Side-chain replacements in a minibinder against RNA-free ribonuclease P

The target was RNA-free ribonuclease P from Nitrosococcus oceani.

Target sequence: MERFILDTSVFTNPDTFNQFARDAVEATRIFLQLARRADAEFFIPGSVYEEFRLMKDLASLGGDFESVVKIRSPRRYSLTIPSEFLYELIHEVRHRIDRGLRIAEEHARMAAQPGTVADQGALITRLRERYRETLRRGIVDSREDIDVLLLAYELDGVLLSADEGLRKWADKVGVKIILPQHLRRVLENLTSCSRPQK

Starting binder sequence: MESRLDRLLKKSSGKTIEEYGEEELKKRRFIVFIKDENGNVKTIIATYDEVEKILEKYKDYKVGLISRAKKNLEELAKLYLKLGLYEDYFED

Predicted starting complex, target first:
């Protein structure tokens, strides 16, 4: 039996939920109808589910959602992962530290140019934006992303994500990953595969 | 003229051979989907060095491809076949 790990984008991103319906609430309802009949298990980490519940239009489906999708966080203290994950994480952090320094140097040189004093506020804003874009991305900055990755690893499940950063990490640690646009086809094929009990 | 592999990589990942770089592609593995005349689909798991030979061997077939950097490719390939996930990766 396949185990699928979901994140909020499955229900909130139109590029994903439009495979079910054009409205996010209706798309979620159709997903739940199909998933209830599918020969598969669906999981979402607690951190991701809390994000889902903050979306008021979708929160009304909470009871039905919990009856179909299992809320489960990874076992942080007992889970064993490949040491390669740690080395890759350190490499990414070091790369971002180096990039951050280069961004700061670049903007320091721009500030030293004659005739730019009037735009110091704009320069600082641009520096902050570049810094955030470099340092505030992907699994290094998102508890939700690491929770979905580790849960998929723990359960030997299939991660549904279009996020390139998360796909990169899934590849590194051996987590099976598919594009969320496949989800409706997955559900329909698993529903049709059920055999009657005699 | 772009190679068959470039078209297939671009369709599956949005990147060409040049955008990946050959050193990165050599670290990856490829699931090649091959559709025969009857519509039956099979998979071949290949290294980068093998993939061009496979594409030449099946030059008269409809072919699709995905690239992954890792283990569990046999399980992933079986999942794709079982659930029909390969259809979006075939050339037009």
């Amino acid at each position: 039996m396949e185990r699928f790990i979901l994140d909020t984008s499955v229900f909130t991103n139109p590029d994903t939920f439009n495979q079910f319906a054009r409205d996010a609430v209706e798309a979620t309802r159709i997903f739940l109808q199909l998933a209830r009949r599918a020969d598969a298990e669906f999981f979402i980490p607690g951190s991701v589910y809390e994000e889902f519940r903050l979306m008021k239009d979708l929160a009304s489906l909470g009871g039905d959602f919990e009856s179909v999708v299992k809320i489960r966080s990874p076992r942080r203290y007992s889970l064993t992962i490949p040491s390669e994950f740690l080395y890759e994480l350190i490499h990414e952090v070091r790369h971002r530290i180096d990039r951050g320094l280069r961004i700061a140097e670049e903007h320091a040189r721009m500030a030293a140019q004659p005739g730019t004093v009037a735009d110091q506020g704009a320069l600082i804003t641009r520096l902050r934006e570049r810094y955030r874009e470099t340092l505030r991305r992907g699994i290094v900055d998102s508890r939700e992303d690491i929770d979905v990755l580790l849960l998929a690893y723990e359960l030997d499940g299939v991660l549904l994500s279009a996020d390139e950063g998360l796909r990169k990490w899934a590849d590194k640690v051996g987590v099976k990953i598919i594009l969320p646009q496949h989800l409706r086809r997955v559900l329909e094929n698993l529903t049709s595969c059920s055999r009657p009990q005699k | 003229m772009e190679s068959r592999l470039d078209r297939l990589l671009k369709k599956s990942s949005g990147k060409t051979i040049e955008e990946y770089g050959e050193e990165e592609l050599k670290k990856r593995r490829f699931i090649v989907f091959i559709k025969d005349e009857n519509g039956n689909v099979k998979t071949i798991i290949a290294t980068y060095d093998e993939v061009e030979k496979i594409l030449e061997k099946y030059k008269d077939y409809k072919v699709g491809l995905i690239s992954r950097a890792k283990k569990n490719l046999e399980e992933l390939a079986k999942l794709y076949l079982k659930l029909g996930l390969y259809e979006d990766y075939f050339e037009d």

All structures and binding outcomes described here were computed predictions, not measurements.

The first variant changed the binder's lysine 15 to tyrosine and leucine 79 to lysine. Lys15, in a loop, had no steady target contact, while Leu79 in helix 4 lay against the target's Glu2 and Val158. The variant ranked worse, so the starting design remained the current lead. No reliable binding pose emerged, possibly because a charged side chain suited leucine's partly nonpolar site poorly.

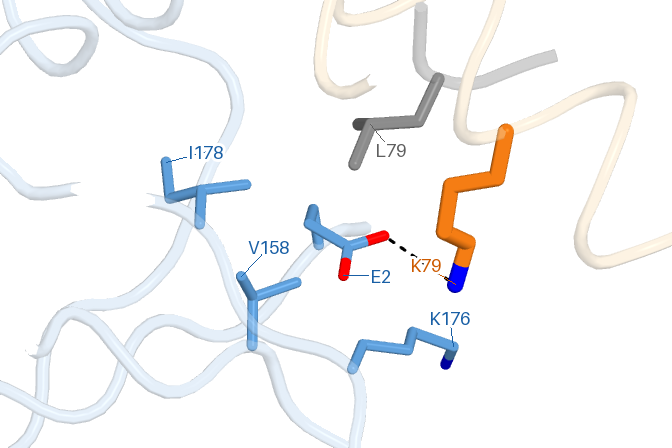
Leucine 79 to lysine, with the old side chain gray, the new one orange, and target Glu2, Val158, Lys176 and Ile178 blue. Only one of the repeated predictions is pictured each time, with dashes for its possible hydrogen bonds; the text goes by what most predictions agree on, which may be fewer bonds.

Next came alanine 69 to aspartate and tyrosine 86 to glutamate. The binder's loop residue Ala69 rested on target Asp171, and its Tyr86 in helix 5 had no regular partner. The pair was probably harmful in the prediction. The binder could not be placed with confidence; repulsion between the new aspartate and target Asp171 was a plausible cause.

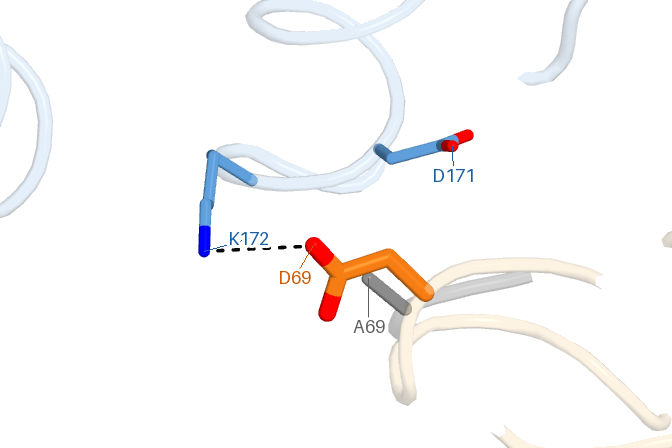
Alanine 69 to aspartate, with target Asp171 and Lys172.

Another variant combined lysine 71 to tyrosine, tyrosine 80 to leucine and tyrosine 89 to threonine. The old residues, in a loop, helix 4 and helix 5, touched target Gly174, Ile178 and His182 respectively. The ranking hardly moved, and the current lead stayed. In a shifted pose, Tyr71 lay along target Gly174, Val175 and Lys176 and hydrogen-bonded to the Lys176 backbone, but Leu80 and Thr89 found no steady partners. Gains and losses may have cancelled.

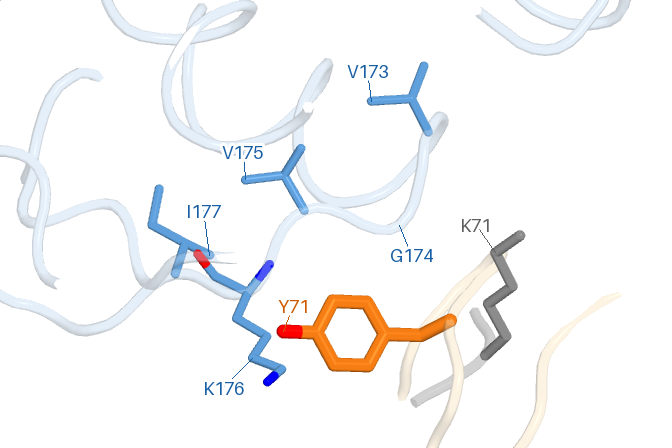
Lysine 71 to tyrosine, with target Val173 through Ile177.

Alanine 69 to leucine was then paired with lysine 70 to asparagine. In this binder loop, Ala69 touched target Asp171 and Lys70 made no lasting contact. The variant ranked better and became the current lead. The Leu69 backbone hydrogen-bonded to target Asp171, and binder Asn70 and Arg68 settled against that aspartate too. A closer fit of the loop likely helped, though neither replacement could be credited alone.

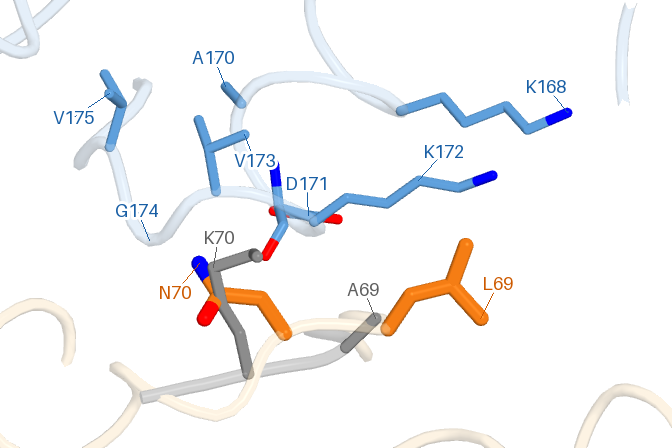
Alanine 69 to leucine and lysine 70 to asparagine, with target Asp171, Lys172 and Gly174.

The following variant changed lysine 10 to glutamate, leucine 76 to glutamate and tyrosine 86 to leucine. Only Leu76, in helix 4, had a steady partner, target Lys176. The set was predicted to be harmless but no help, and it was not kept. Glu76 merely grazed target Lys176 and Ile177, while binder Arg28 formed a salt bridge with target Asp171 and binder Arg68 left it, perhaps an even trade.

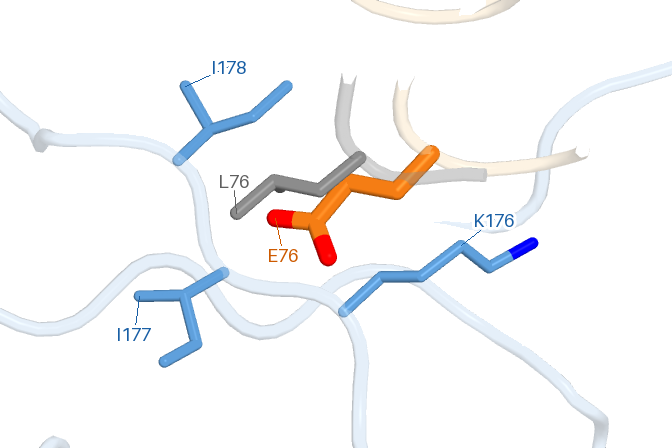
Leucine 76 to glutamate, with target Lys176, Ile177 and Ile178.

Leucine 69 to methionine and asparagine 70 to lysine then altered two binder loop residues that both contacted target Asp171. This pair came out behind in the prediction, so the current lead kept Leu69 and Asn70. Met69 retained the backbone hydrogen bond, but Lys70 had no steady contact, despite a charge opposite to the aspartate's. Losing the asparagine's packing may have mattered.

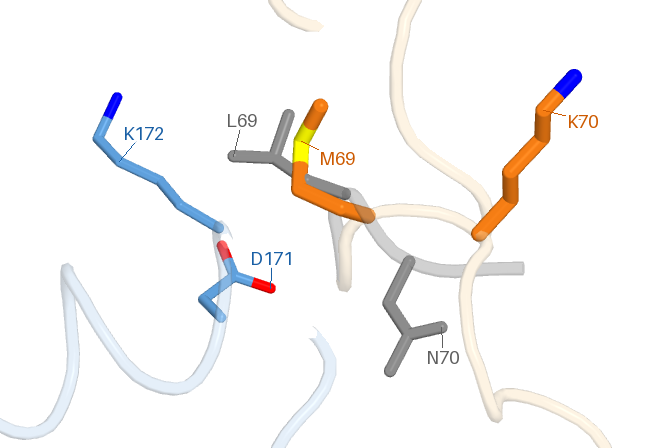
Leucine 69 to methionine and asparagine 70 to lysine, with target Asp171 and Lys172 and the old binder overlaid on the new pose.

Glutamate 2 to leucine accompanied leucine 76 to glutamate next. The binder's Glu2 had no regular partner, and its Leu76 leaned on target Lys176. The variant ranked level with the lead and was not kept. Glu76 hydrogen-bonded to the backbone of target Ile177, but binder Leu79 lost target Val158, which may have offset the gain.

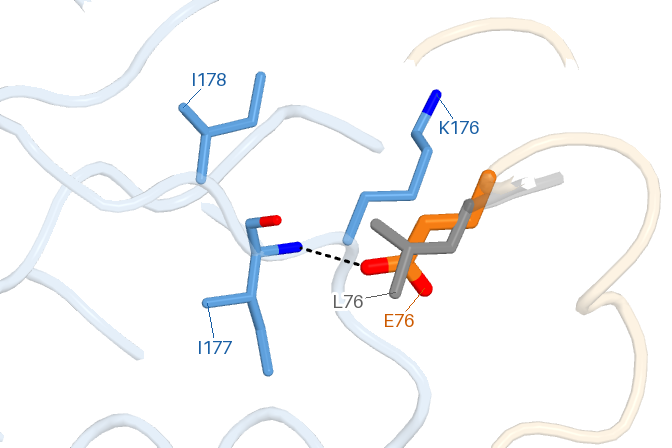
Leucine 76 to glutamate, beside target Lys176, Ile177 and Ile178.

Leucine 69 to tyrosine, leucine 83 to valine and aspartate 88 to threonine came together. Leu69 bonded through its backbone to target Asp171, Leu83 in helix 4 sat against target Val186 and Leu190, and Asp88 in helix 5 brushed target His182 and Arg185. The combination was predicted to be harmful. Tyr69 switched to target Lys172, Val83 kept leucine's partners, and Thr88 rested on target Arg185. The lost backbone bond or valine's shorter reach could have been responsible.

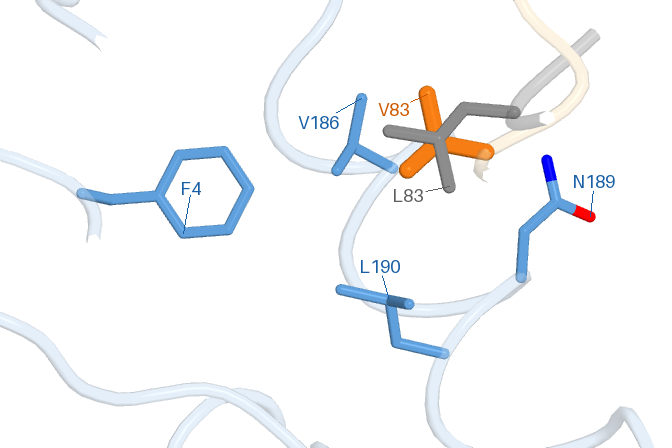
Leucine 83 to valine, with target Phe4, Val186, Asn189 and Leu190.

Glutamate 22 to lysine in helix 2 and leucine 65 to valine in strand 3 involved no steady target contacts. This variant came out ahead in the prediction and became the current lead. Neither new residue engaged the target, so the contacts did not explain the gain.

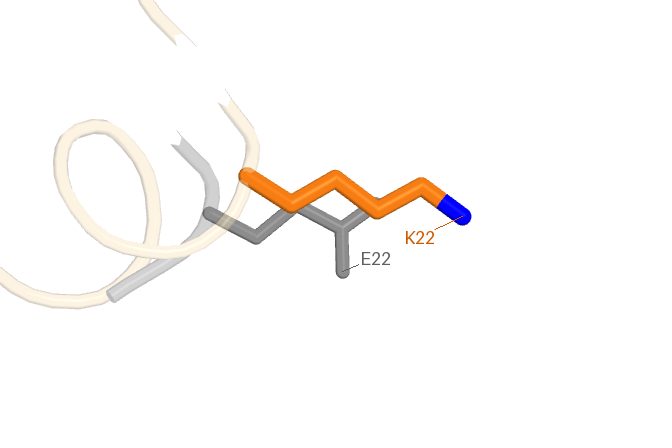
Glutamate 22 to lysine, with no target residue near enough to draw.

The next variant carried isoleucine 31 to valine, asparagine 40 to glutamate and leucine 76 to glutamate. The first two, in binder strands, lacked target partners; Leu76 now only skimmed target Lys176, Ile177 and Ile178. The variant probably ranked worse. Glu76 met target Lys176 and bonded to the Ile177 backbone, but salt bridges from binder Arg68 to target Asp171 and from binder Asp88 to target Arg185 disappeared, perhaps costing more.

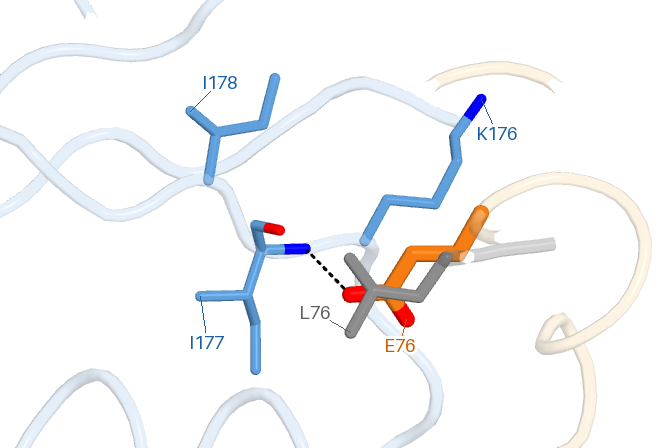
Leucine 76 to glutamate, near target Lys176, Ile177 and Ile178.

Asparagine 70 to histidine and leucine 83 to glutamate altered the binder's contacts with target Asp171 and with target Val186 and Leu190, respectively. The variant ranked far worse. No trustworthy pose was found. Placing a carboxylate against nonpolar side chains was a likely penalty, although histidine may have contributed.

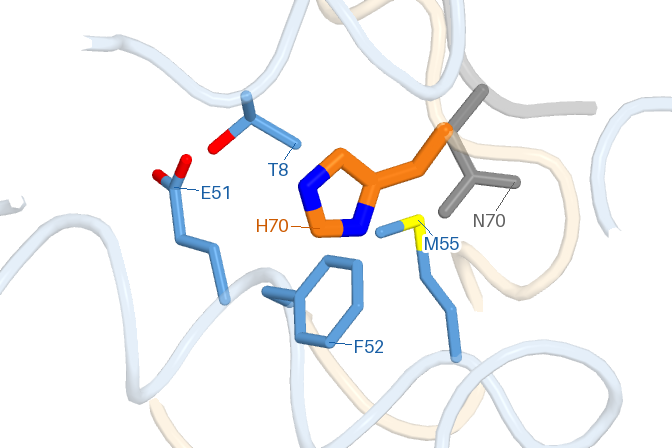
Asparagine 70 to histidine, with target Thr8, Glu51, Phe52 and Met55 and the old binder overlaid on the new pose.

Asparagine 40 to glutamate was tried with valine 51 to alanine in helix 3. Neither position had a steady target contact. The pair came out behind in the prediction. Both new residues stayed out of the interface, yet binder Leu69 lost its backbone bond to target Asp171, suggesting an indirect effect.

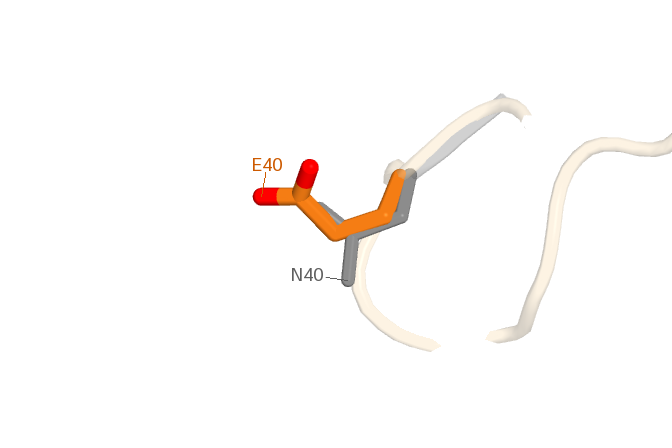
Asparagine 40 to glutamate, with no target residue near enough to draw.

Asparagine 40 to glutamate and leucine 76 to glutamate were next joined by aspartate 88 to alanine. Asn40 had no partner, Leu76 skimmed target Lys176 through Ile178, and Asp88 formed a salt bridge with target Arg185. The set was predicted to be helpful and became the current lead. Glu40 remained uninvolved, Ala88 rested on target His182, and Glu76 lay against target Lys176. Binder Glu76 and Tyr80 both hydrogen-bonded to the backbone of target Ile177, while binder Arg28 took over from Arg68 in bridging to target Asp171. Better seating along this stretch of the target may have explained the result, but no replacement was isolated.

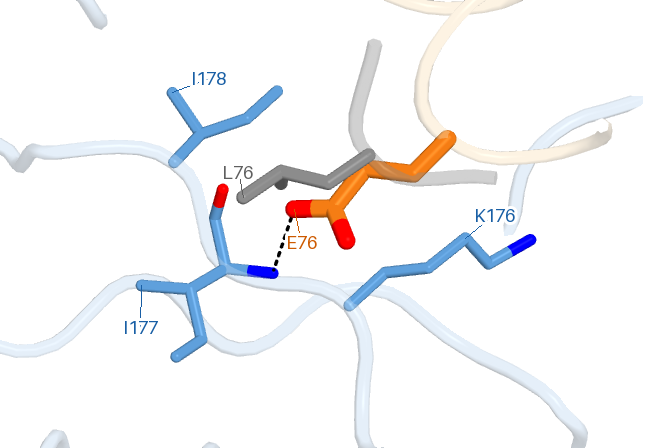
Leucine 76 to glutamate, alongside target Lys176, Ile177 and Ile178.

Arginine 28 to asparagine and glutamate 76 to aspartate followed, at the binder's loop bridge to target Asp171 and its contact with target Lys176 and Ile177. The variant fell far behind in the prediction. Asn28 had no steady partner, and Asp76 touched target Lys176 without the Ile177 bond. Aspartate kept the charge but was probably too short.

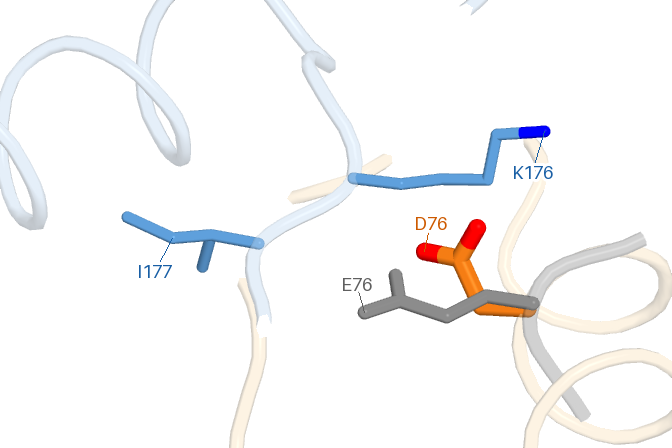
Glutamate 76 to aspartate, with target Lys176 and Ile177.

Helix 4 then received glutamate 76 to methionine, leucine 79 to glutamine and leucine 83 to glutamine. Glu76 met target Lys176 and Ile177, Leu79 met target Glu2 and Ile178, and Leu83 met target Val186 and Leu190. These replacements were predicted to be very harmful. The pose became uncertain, plausibly because polar amides had replaced much of the helix's hydrophobic face.

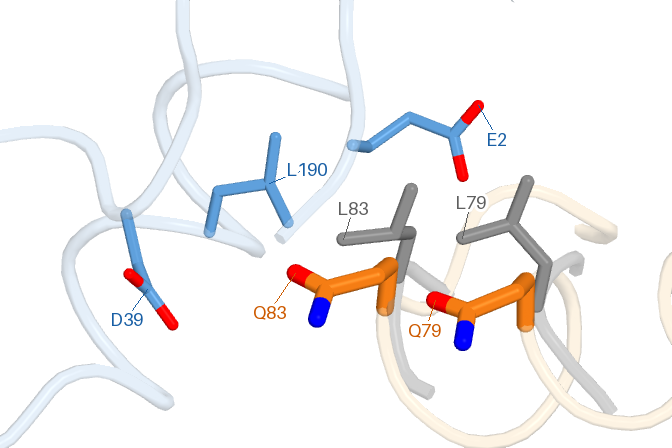
Leucines 79 and 83 to glutamine, with target Glu2, Asp39 and Leu190 and the old binder overlaid on the new pose.

Leucine 69 to glutamine and asparagine 70 to proline changed the loop that touched target Asp171, Lys172 and Gly174. The result ranked far worse. Gln69 retained only target Lys172, Pro70 had no lasting contact, and binder Arg68 and Glu76 lost their bonds to target Ile177. Proline's restricted backbone may have reshaped the loop.

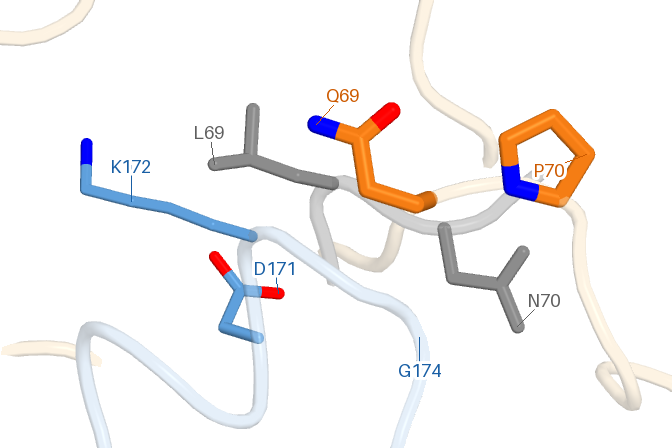
Leucine 69 to glutamine and asparagine 70 to proline, with target Asp171, Lys172 and Gly174.

Asparagine 70 to lysine came with glutamate 76 to asparagine. The old residues touched target Gly174, and target Lys176 and Ile177, respectively. The prediction put this variant far behind. In a shifted pose, Lys70 bonded to the backbone of target Gly174, but Asn76 scarcely reached target Lys176. Again, a short side chain at 76 seemed a poor fit.

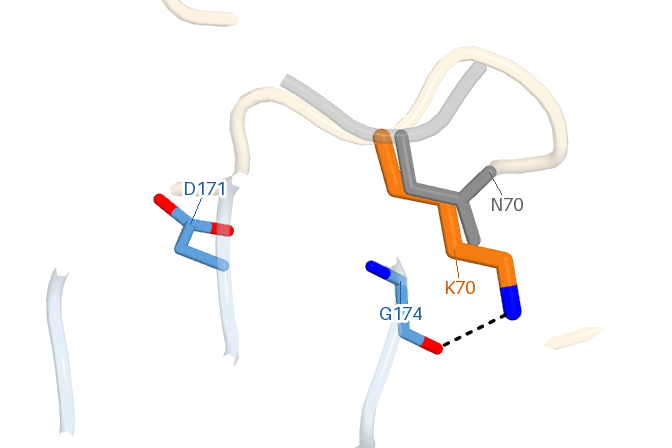
Asparagine 70 to lysine, with target Asp171 and Gly174.

Asparagine 70 to phenylalanine and glutamate 76 to tyrosine replaced those same contacts. The pair was predicted to be harmless, leaving the lead unchanged. Phe70 spread over target Asp171 and Gly174 through Lys176, and Tyr76 kept the bond to the backbone of target Ile177. This suggested that reach and hydrogen bonding mattered more at 76 than charge.

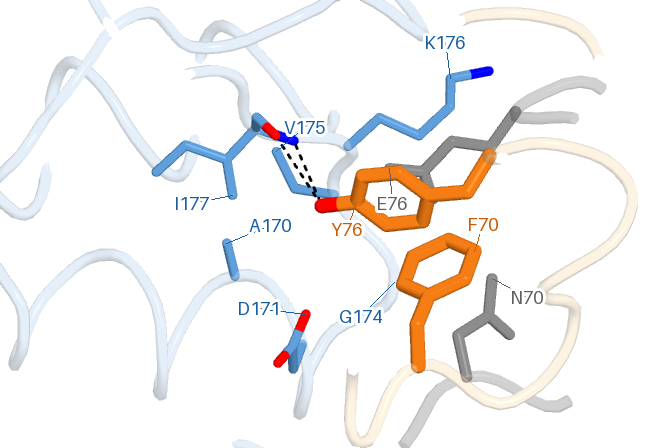
Asparagine 70 to phenylalanine and glutamate 76 to tyrosine, with target Asp171 and Gly174 through Ile177.

Leucine 69 to glycine was combined with glutamate 76 to asparagine. Leu69 had contacted target Asp171 and Lys172, and Glu76 target Lys176 and Ile177. The variant ranked far worse. The binder moved, both new residues made only glancing contact, and binder Arg68 lost target Ile177. A looser loop and a shorter side chain may both have contributed.

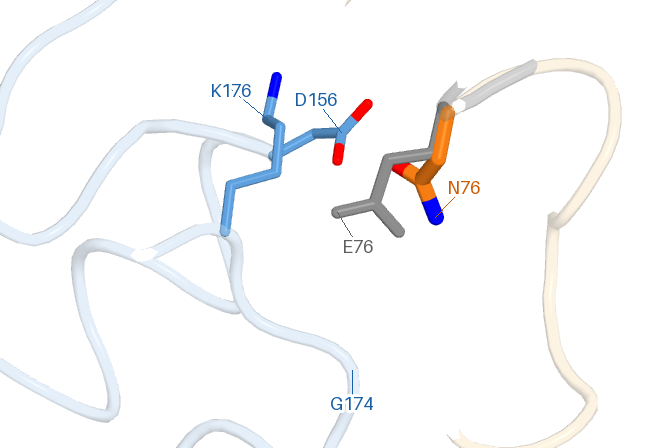
Glutamate 76 to asparagine, with target Asp156, Gly174 and Lys176 and the old binder overlaid on the new pose.

The best design overall carried Lys22, Glu40, Val65, Leu69, Asn70, Glu76 and Ala88. It ranked far better than the start, with moderate confidence in its predicted interface.

Final binder sequence: MESRLDRLLKKSSGKTIEEYGKEELKKRRFIVFIKDENGEVKTIIATYDEVEKILEKYKDYKVGVISRLNKNLEEEAKLYLKLGLYEAYFED

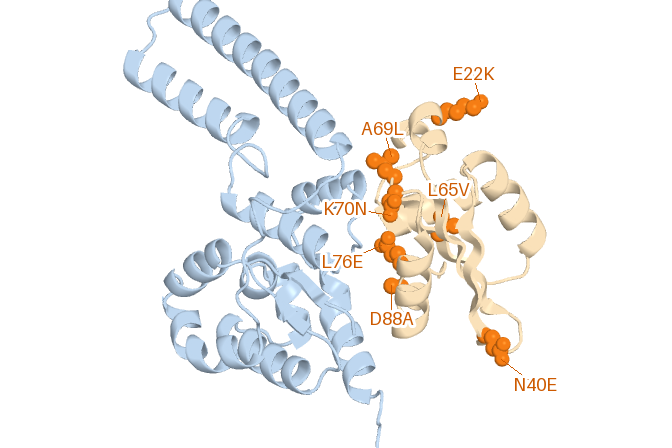
The final complex, with the target pale blue, the binder pale orange and side chains that differ from the start as orange spheres.

The predictions favored a hydrophobic binder face, with Leu79, Tyr80 and Leu85 on target Ile178, and Leu83 on target Val186 and Leu190. Beside it, they favored hydrogen bonds to the backbone of target Ile177, from binder Arg68, Tyr80 and a long polar side chain at 76, either glutamate or tyrosine. The binder loop did best with Leu69 against target Asp171 and Lys172, and asparagine or phenylalanine at 70. Binder Arg28 bridged to target Asp171 in the final design, though a variant that lost this bridge ranked level, and alanine sufficed at 88.

The predictions disfavored variants with charged or polar residues at binder positions 79 and 83, aspartate or asparagine at 76, aspartate or glycine at 69, or proline at 70. Each came with other replacements, so these preferences remained inferences.